The target was a DUF1642 domain-containing protein, or possibly one domain of it.

Target sequence: MKTQDIKFLNELQEELKTQTNDGNAAPVFWVIRQYEDQITDSDFGEKTLYAHSDGDCSEFKTLEDLRLFLDEELDSIEHYETLDEAFDIILADYNDSGYFYRYDAISVGVIQPDTLFLTKKEAQQHIENNRHHYNSTAHTYAMTAWRSRVVERLWDILGTADFSMLKEEK

Starting minibinder: GKEEREEIERRLLELYNGLGYSPVDSSEEDDNFYFLFESEDDYLDVIQRPSGRLEIEIFPKWNR

Computed backbone of the complex, before any changes:
């Protein structure tokens, strides 16, 4: 076995022993998760989202976002102190077009397709190298390979192996 | 109980059936309700905590 392969196995073993996997994933593998908001009913909602969509979509997270969008015109006519109060007025009196929306939403963890990594370090590197593919909430996520006896056996071997027993290739 | 879990499942299905999800399984353990839905490509996993809070996760079928 080549010296570089023995070094790789030692480094992999060290990563598997020291990486933090949020407690309970065994046998562990890593994916990318990000949070995405989904419309839900009022009983399940955790937050309210405020938007305008006329082909271009604008989301308002603060009153300042809304005021910049409206060029502060509504402030001269109506009084409001929150996005919710402003949208009470807008939806009642200023939404003839129907382009303004207020909806209840819940944050959903979405495991990204085509992401599967054997170590946390590899998964972290994937996010950094592919930043444009993910939103700001993207993170590494530890999962258990419940149905993979092969992964379980491999991790057991790597956790206990002594690679000093391997013969180097001349 | 079962009757309460079935009502919550019905409401979840009303939300997700239009997105192509169908119910697969539900259970109750340690005062949590667990619901699993599936679409062509994904699973949707829902946990309702004793507080009533929902924790929702979507994952590809190849991660199962």
């Amino acid at each position: 076995m080549k010296t570089q392969d023995i070094k790789f196995l030692n480094e992999l073993q060290e990563e598997l022993k020291t990486q933090t996997n949020d407690g309970n994933a065994a046998p562990v593998f890593w994916v990318i998760r990000q949070y995405e908001d989904q419309i839900t009913d009022s009983d399940f909602g955790e937050k309210t989202l405020y938007a305008h969509s006329d082909g271009d979509c604008s989301e308002f997270k603060t009153l300042e976002d809304l005021r910049l969008f409206l060029d502060e015109e509504l402030d001269s006519i109506e009084h409001y102190e929150t996005l919710d109060e402003a949208f009470d007025i807008i939806l009642a009196d200023y939404n003839d077009s129907g382009y303004f929306y207020r909806y209840d939403a819940i944050s959903v963890g979405v495991i990204q397709p085509d992401t599967l990594f054997l170590t946390k370090k590899e998964a972290q590197q994937h996010i950094e190298n592919n930043r444009h593919h993910y939103n700001s909430t993207a993170h590494t996520y530890a999962m258990t390979a419940w149905r993979s006896r092969v992964v379980e056996r491999l991790w057991d071997i790597l956790g206990t192996a002594d690679f000093s027993m391997l013969k180097e290739e001349k | 109980g079962k009757e309460e879990r079935e009502e919550i499942e019905r409401r979840l299905l009303e939300l997700y059936n239009g997105l192509g999800y169908s119910p697969v399984d539900s259970s109750e353990e340690d005062d949590n309700f667990y619901f699993l839905f599936e679409s062509e490509d994904d699973y949707l996993d829902v946990i309702q905590r004793p507080s009533g809070r929902l924790e929702i996760e979507i994952f590809p079928k190849w991660n199962r």

All structures and changes in binding described here were predicted by computation, and none was measured.

The first trial applied R11K+I56V to the starting binder. R11, in the first helix, formed salt bridges with the target's D41 and D43 and lay against F44, while I56, in the fourth strand, touched the target's I106 and V108. Against the target, the pair made for a better predicted binder and became the reference, the best design so far, on which further mutations were built. K11 kept D43 and F44, and V56 kept V108 and a backbone hydrogen bond to G109. Several contacts disappeared, including the hydrogen bond from binder Y16 to target Q38, so the contacts did not readily explain the gain.

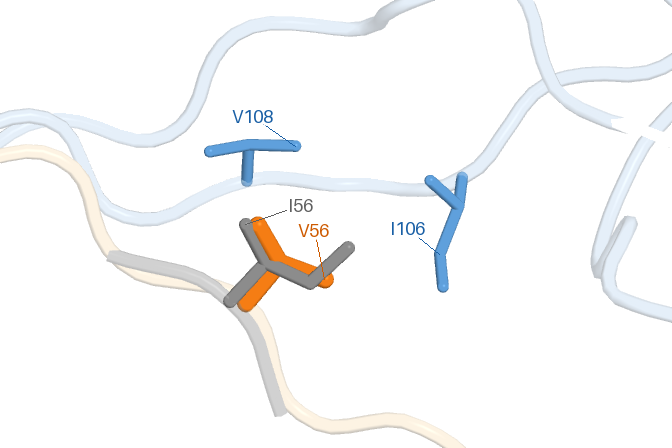
I56V beside the target's I106 and V108, with the old side chain in gray, the new one in orange and target residues in blue. The close-ups each come from a single predicted structure, whose polar contacts are dashed; a bond that most other predictions lack is treated as absent in the text.

The second trial was L12W+L54M+F59M. Both leucines rested on the target's F44, and F59 on its I111. These mutations, when placed in the reference, left predicted binding about where it was and were not kept. Each new side chain met the same partner as before, and the binder's Y16 regained its bond to Q38. These positions seemed to tolerate other sizeable nonpolar residues.

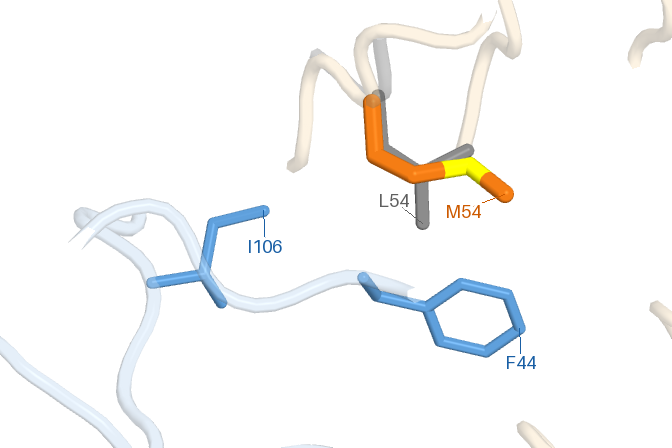
L54M with the target's F44 and I106.

Next came I8R+L12K in the first helix, where I8 grazed the target's F44 and L12 sat against it. Introduced into the binder, they gave a predicted affinity that was severely compromised. The variant could not be placed reliably on the target. Charged groups are costly to bury, so putting them beside an aromatic ring may have spoiled a hydrophobic patch.

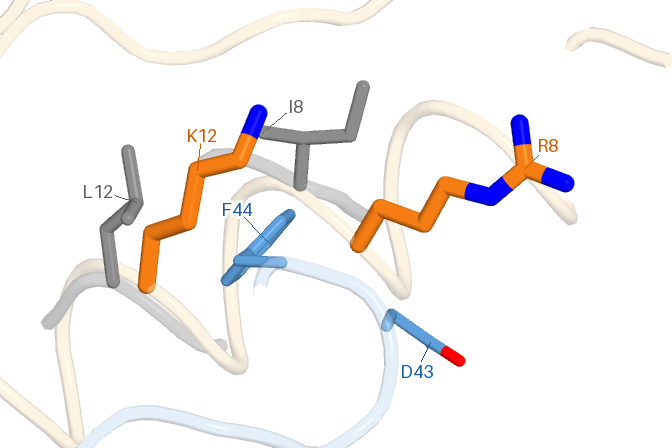
L12K+I8R near the target's D43 and F44, with the variant laid onto the earlier design's pose.

I58H+P60W altered the fourth strand. I58 touched the target's V108 and V110 and made backbone hydrogen bonds with G109 and I111, while P60 leaned on I111. The combination made for a far worse binder in the prediction. H58 lost V108 and the backbone bond to I111, although W60 bonded to that backbone and reached P113. Disturbed pairing between the binder and target strands probably outweighed the added surface.

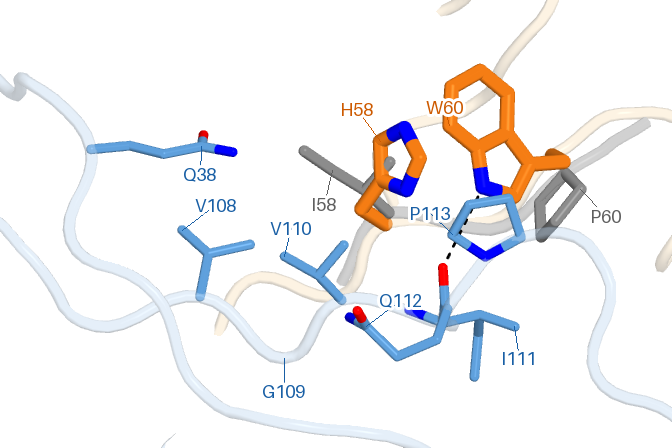
I58H+P60W with the target's Q38 and V108 through P113.

L54V+P60K replaced the leucine against the target's F44 and the proline against its I111. Placed in the reference, the mutations shifted predicted binding unfavorably. V54 still met F44, and K60 touched V110 and P113 and formed a backbone bond with I111. The binder's W62 moved from M143 to D114. Valine may have covered F44 less well than leucine or methionine, or the strand's end may have needed proline's rigidity.

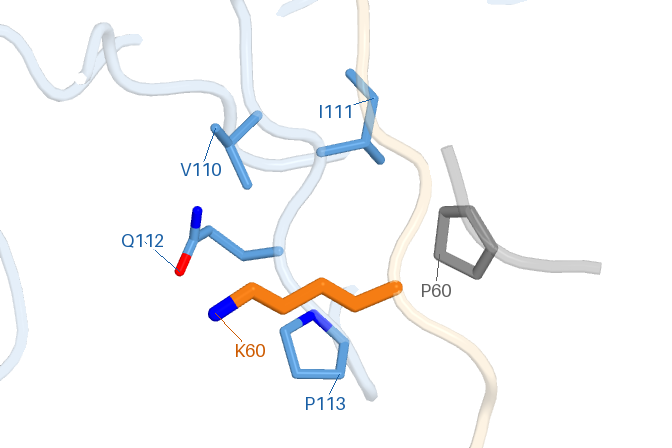
P60K beside the target's V110, I111, Q112 and P113.

The sixth trial was K11E+I58L+P60S. K11 held the salt bridge to the target's D43, I58 lay on V108 and V110, and P60 lay on I111. With these mutations, computed affinity was badly compromised. No dependable binding arrangement emerged. Glutamate facing aspartate would be expected to repel, but the accompanying strand mutations could also have been responsible.

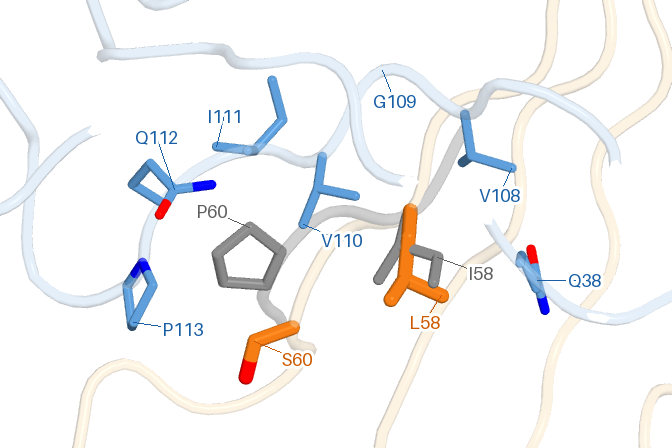
I58L+P60S with the target's Q38 and V108 through P113.

I58Q+N63L changed the isoleucine on the target's V108 and V110, together with a tail residue that only brushed the target's W146. This made for a better predicted binder and became the new reference. Q58 gave up V108 but kept V110 and the backbone bonds to G109 and I111, and it added a hydrogen bond to target Q38. L63 settled against F29, I111 and M143. Elsewhere, binder L19 reached I39, and W62 traded M143 for L116. Either the new polar bond or the hydrophobic anchor in the tail could have supplied the gain.

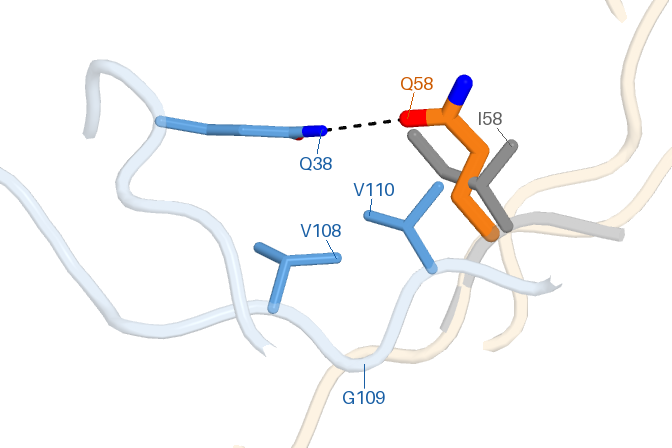
I58Q with the target's Q38, V108, G109 and V110.

R53Y+R64F removed two binder arginines. R53 formed a salt bridge with the target's E46, and R64 made a hydrogen bond involving the backbone with its R147. In the reference, the pair shifted modelled binding sharply for the worse. The position of the binder became uncertain. Tyrosine cannot supply a positive charge to E46, which offered a plausible cause, though R64F was never tested separately.

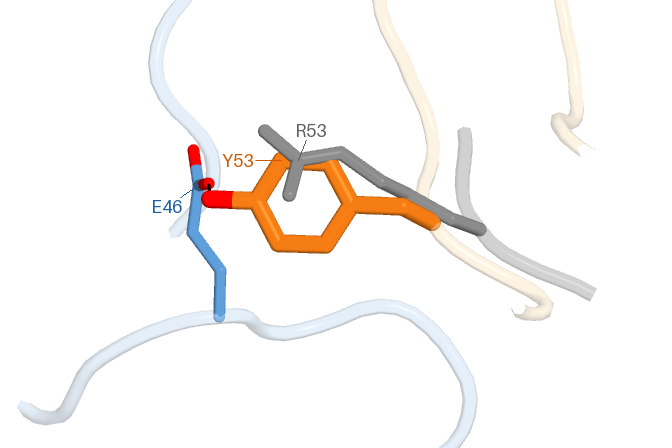
R53Y beside the target's E46.

The ninth trial, V56L+E57Y, changed neighbors in the fourth strand. V56 touched the target's V108, and E57 formed a salt bridge with its R33. The predicted affinity was heavily compromised. L56 extended to I106, and Y57 lay against R33, Y35 and G109, while the salt bridge and binder L19's contact with I39 were lost. Leucine favors strands less than valine does, and the bulky ring may have fitted poorly despite its added contacts.

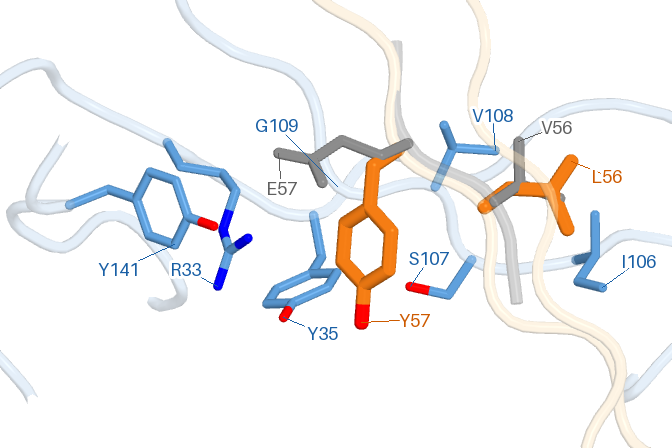
E57Y+V56L with the target's R33, Y35, I106 through G109 and Y141.

K11L+G52Y replaced the lysine paired with the target's D43 and a glycine at the fringe of its F44. The result was a much poorer predicted binder, for which no trustworthy complex was found. As with K11E, position 11 had lost its positive charge. Glycine also permits backbone shapes that other residues resist, so G52Y may have strained the binder itself.

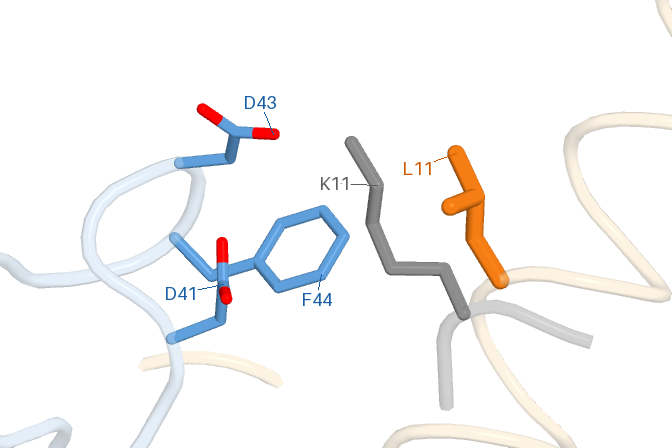
K11L near the target's D41, D43 and F44, with the variant superimposed on the earlier design's pose.

L15W+E57Y+Q58F came next. L15 touched the target's T40, E57 paired with R33, and Q58 bonded to Q38 and lay on V110. Placed in the reference, these mutations moved computed binding strongly in the unfavorable direction. Where the variant would sit was unclear. Three aromatic rings may have crowded the interface, and neither replacement in the strand could reproduce the original polar interaction.

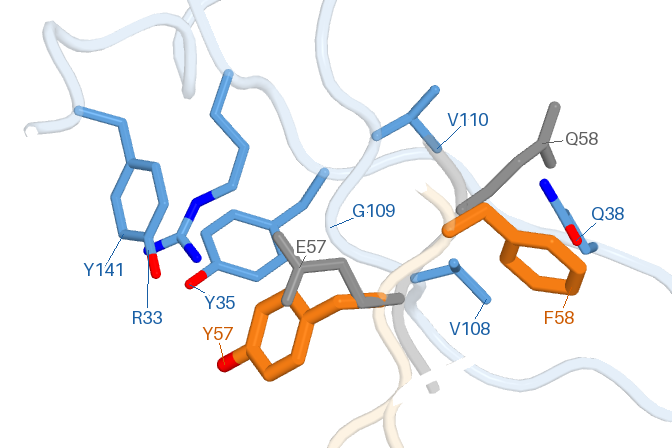
Q58F+E57Y with the target's R33, Y35, Q38, V108, G109, V110 and Y141.

V56T+F59Y introduced hydroxyl groups where V56 met the target's V108 and F59 met its I111. Affinity was predicted to be greatly compromised. Both residues kept their partners, and T56 kept the backbone bond to G109, so the contacts alone did not explain the drop. One possibility was the cost of taking a hydroxyl out of water and pressing it against a nonpolar surface.

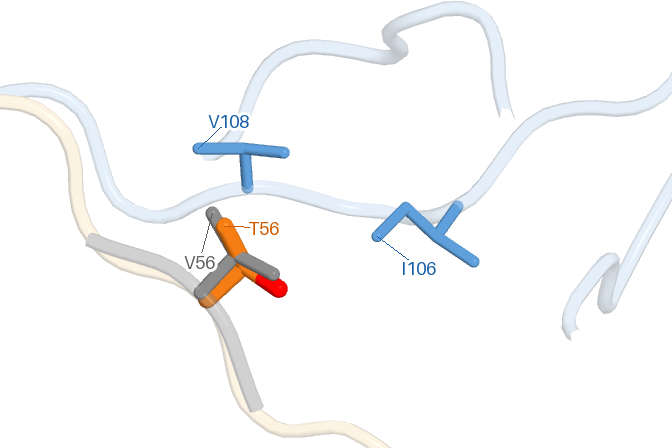
V56T beside the target's I106 and V108.

The thirteenth trial, L54K+Q58N, changed the leucine on the target's F44 and the glutamine bonded to its Q38. It made for a far worse binder by prediction, without a credible placement on the target. Lysine brought charge to a site where methionine had been tolerated, and asparagine, one carbon shorter than glutamine, may have fallen short of Q38.

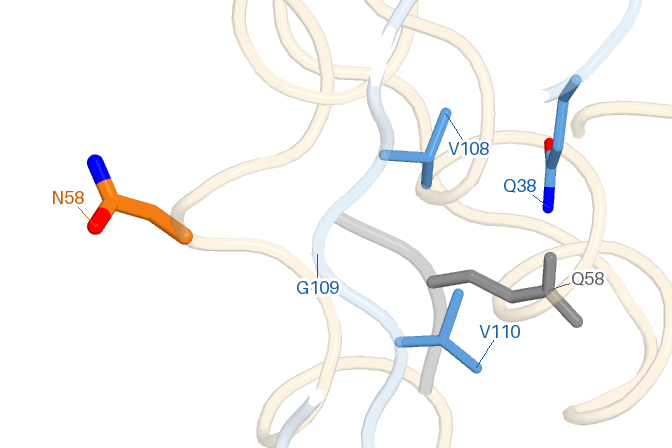
Q58N near the target's Q38, V108, G109 and V110, with the variant overlaid on the earlier design's pose.

L15I+Q48H+E57L spanned three parts of the binder. L15 touched the target's T40, Q48 in the third strand skimmed F44, and E57 paired with R33. Together the mutations shifted predicted binding favorably, and this design became the reference. I15 contacted I39, T40 and D41, H48 rested on F44, and L57 lay against G109 and I111. Better nonpolar packing apparently outweighed both the lost salt bridge and a new closeness between the like charges of binder E14 and target D41. No single mutation could be credited, but the R33 salt bridge was evidently dispensable in this combination.

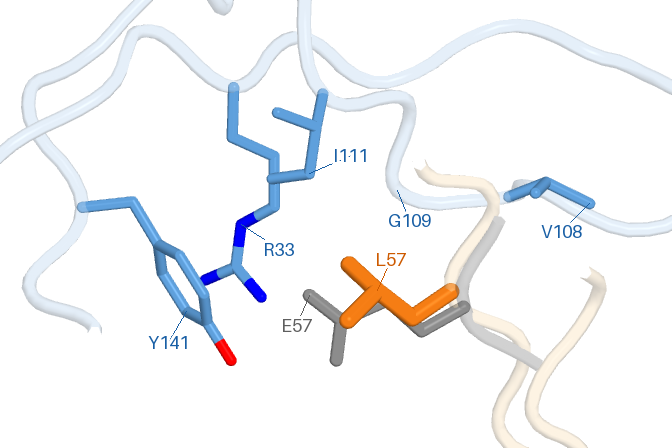
E57L with the target's R33, V108, G109, I111 and Y141.

H48L+V56W replaced the histidine on the target's F44 and the valine on its V108. Introduced into the binder, they left predicted affinity deeply compromised. L48 had no persistent target contact, while W56 reached I106. The first helix's contacts also changed, with I8 losing F44 and I15 exchanging I39 for F44. Tryptophan may have been too large to fit without displacing the binder.

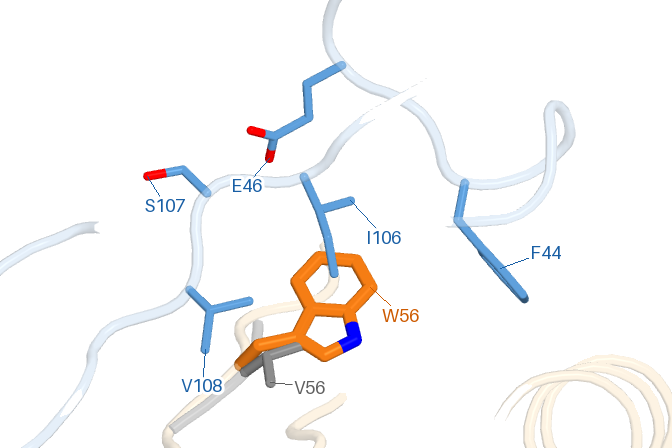
V56W with the target's F44, E46, I106, S107 and V108.

G52I+R53N+L57F altered the glycine near the target's F44, the arginine paired with E46 and the leucine on G109 and I111. These mutations made for a much worse predicted binder, whose placement could not be established. They repeated three features of earlier setbacks: a side chain at 52, no charge at 53 and a ring at 57. Any of these could have contributed.

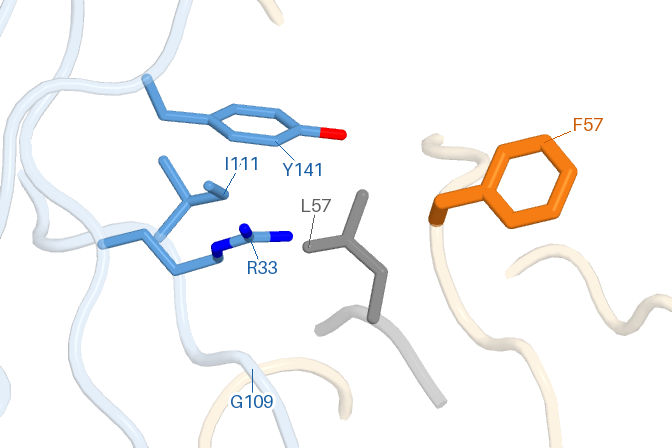
L57F near the target's R33, G109, I111 and Y141, with the variant laid onto the earlier design's pose.

The best design overall came from the fourteenth trial and carried R11K+L15I+Q48H+I56V+E57L+I58Q+N63L. It was predicted to bind far better than the starting design, with a confidently modelled interface.

Final sequence: GKEEREEIERKLLEIYNGLGYSPVDSSEEDDNFYFLFESEDDYLDVIHRPSGRLEVLQFPKWLR

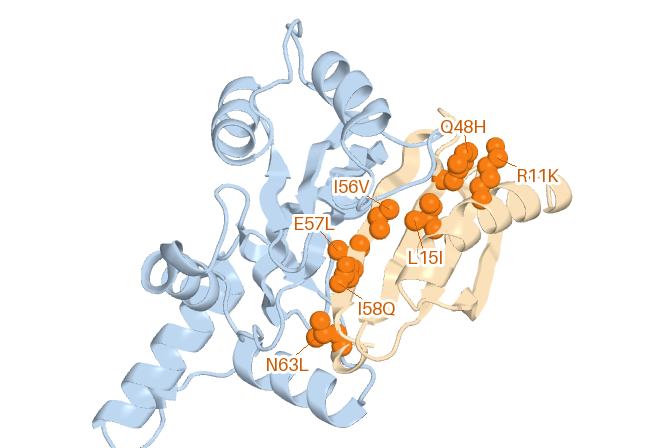
The whole final complex, with the target in pale blue, the binder in pale orange and side chains that differ from the start as orange spheres.

Although mutations were always tested in groups, the predictions favored a consistent design. At its center, binder positions 56 and 58 paired through the backbone with the target's G109 and I111. The preferred side chains were a compact valine at 56, leucine at 57, glutamine reaching target Q38 at 58, and nonpolar residues on target I111, with phenylalanine at 59 and proline at 60. Binder I8, L12, H48 and L54 surrounded the target's F44, and I15 covered its I39 through D41. Positive charges at 11 and 53 met the target's D43 and E46, while W62 and L63 anchored the tail on its L116, F29 and M143.

The predictions disfavored variants that put charge at 8, 12 or 54, removed it from 11 or 53, or replaced G52 or P60. They also disfavored those with aromatic rings at 56 through 58 or added hydroxyls at 56 and 59. Side chains that fitted the existing strand pairing tended to fare better than larger ones that simply touched more of the target.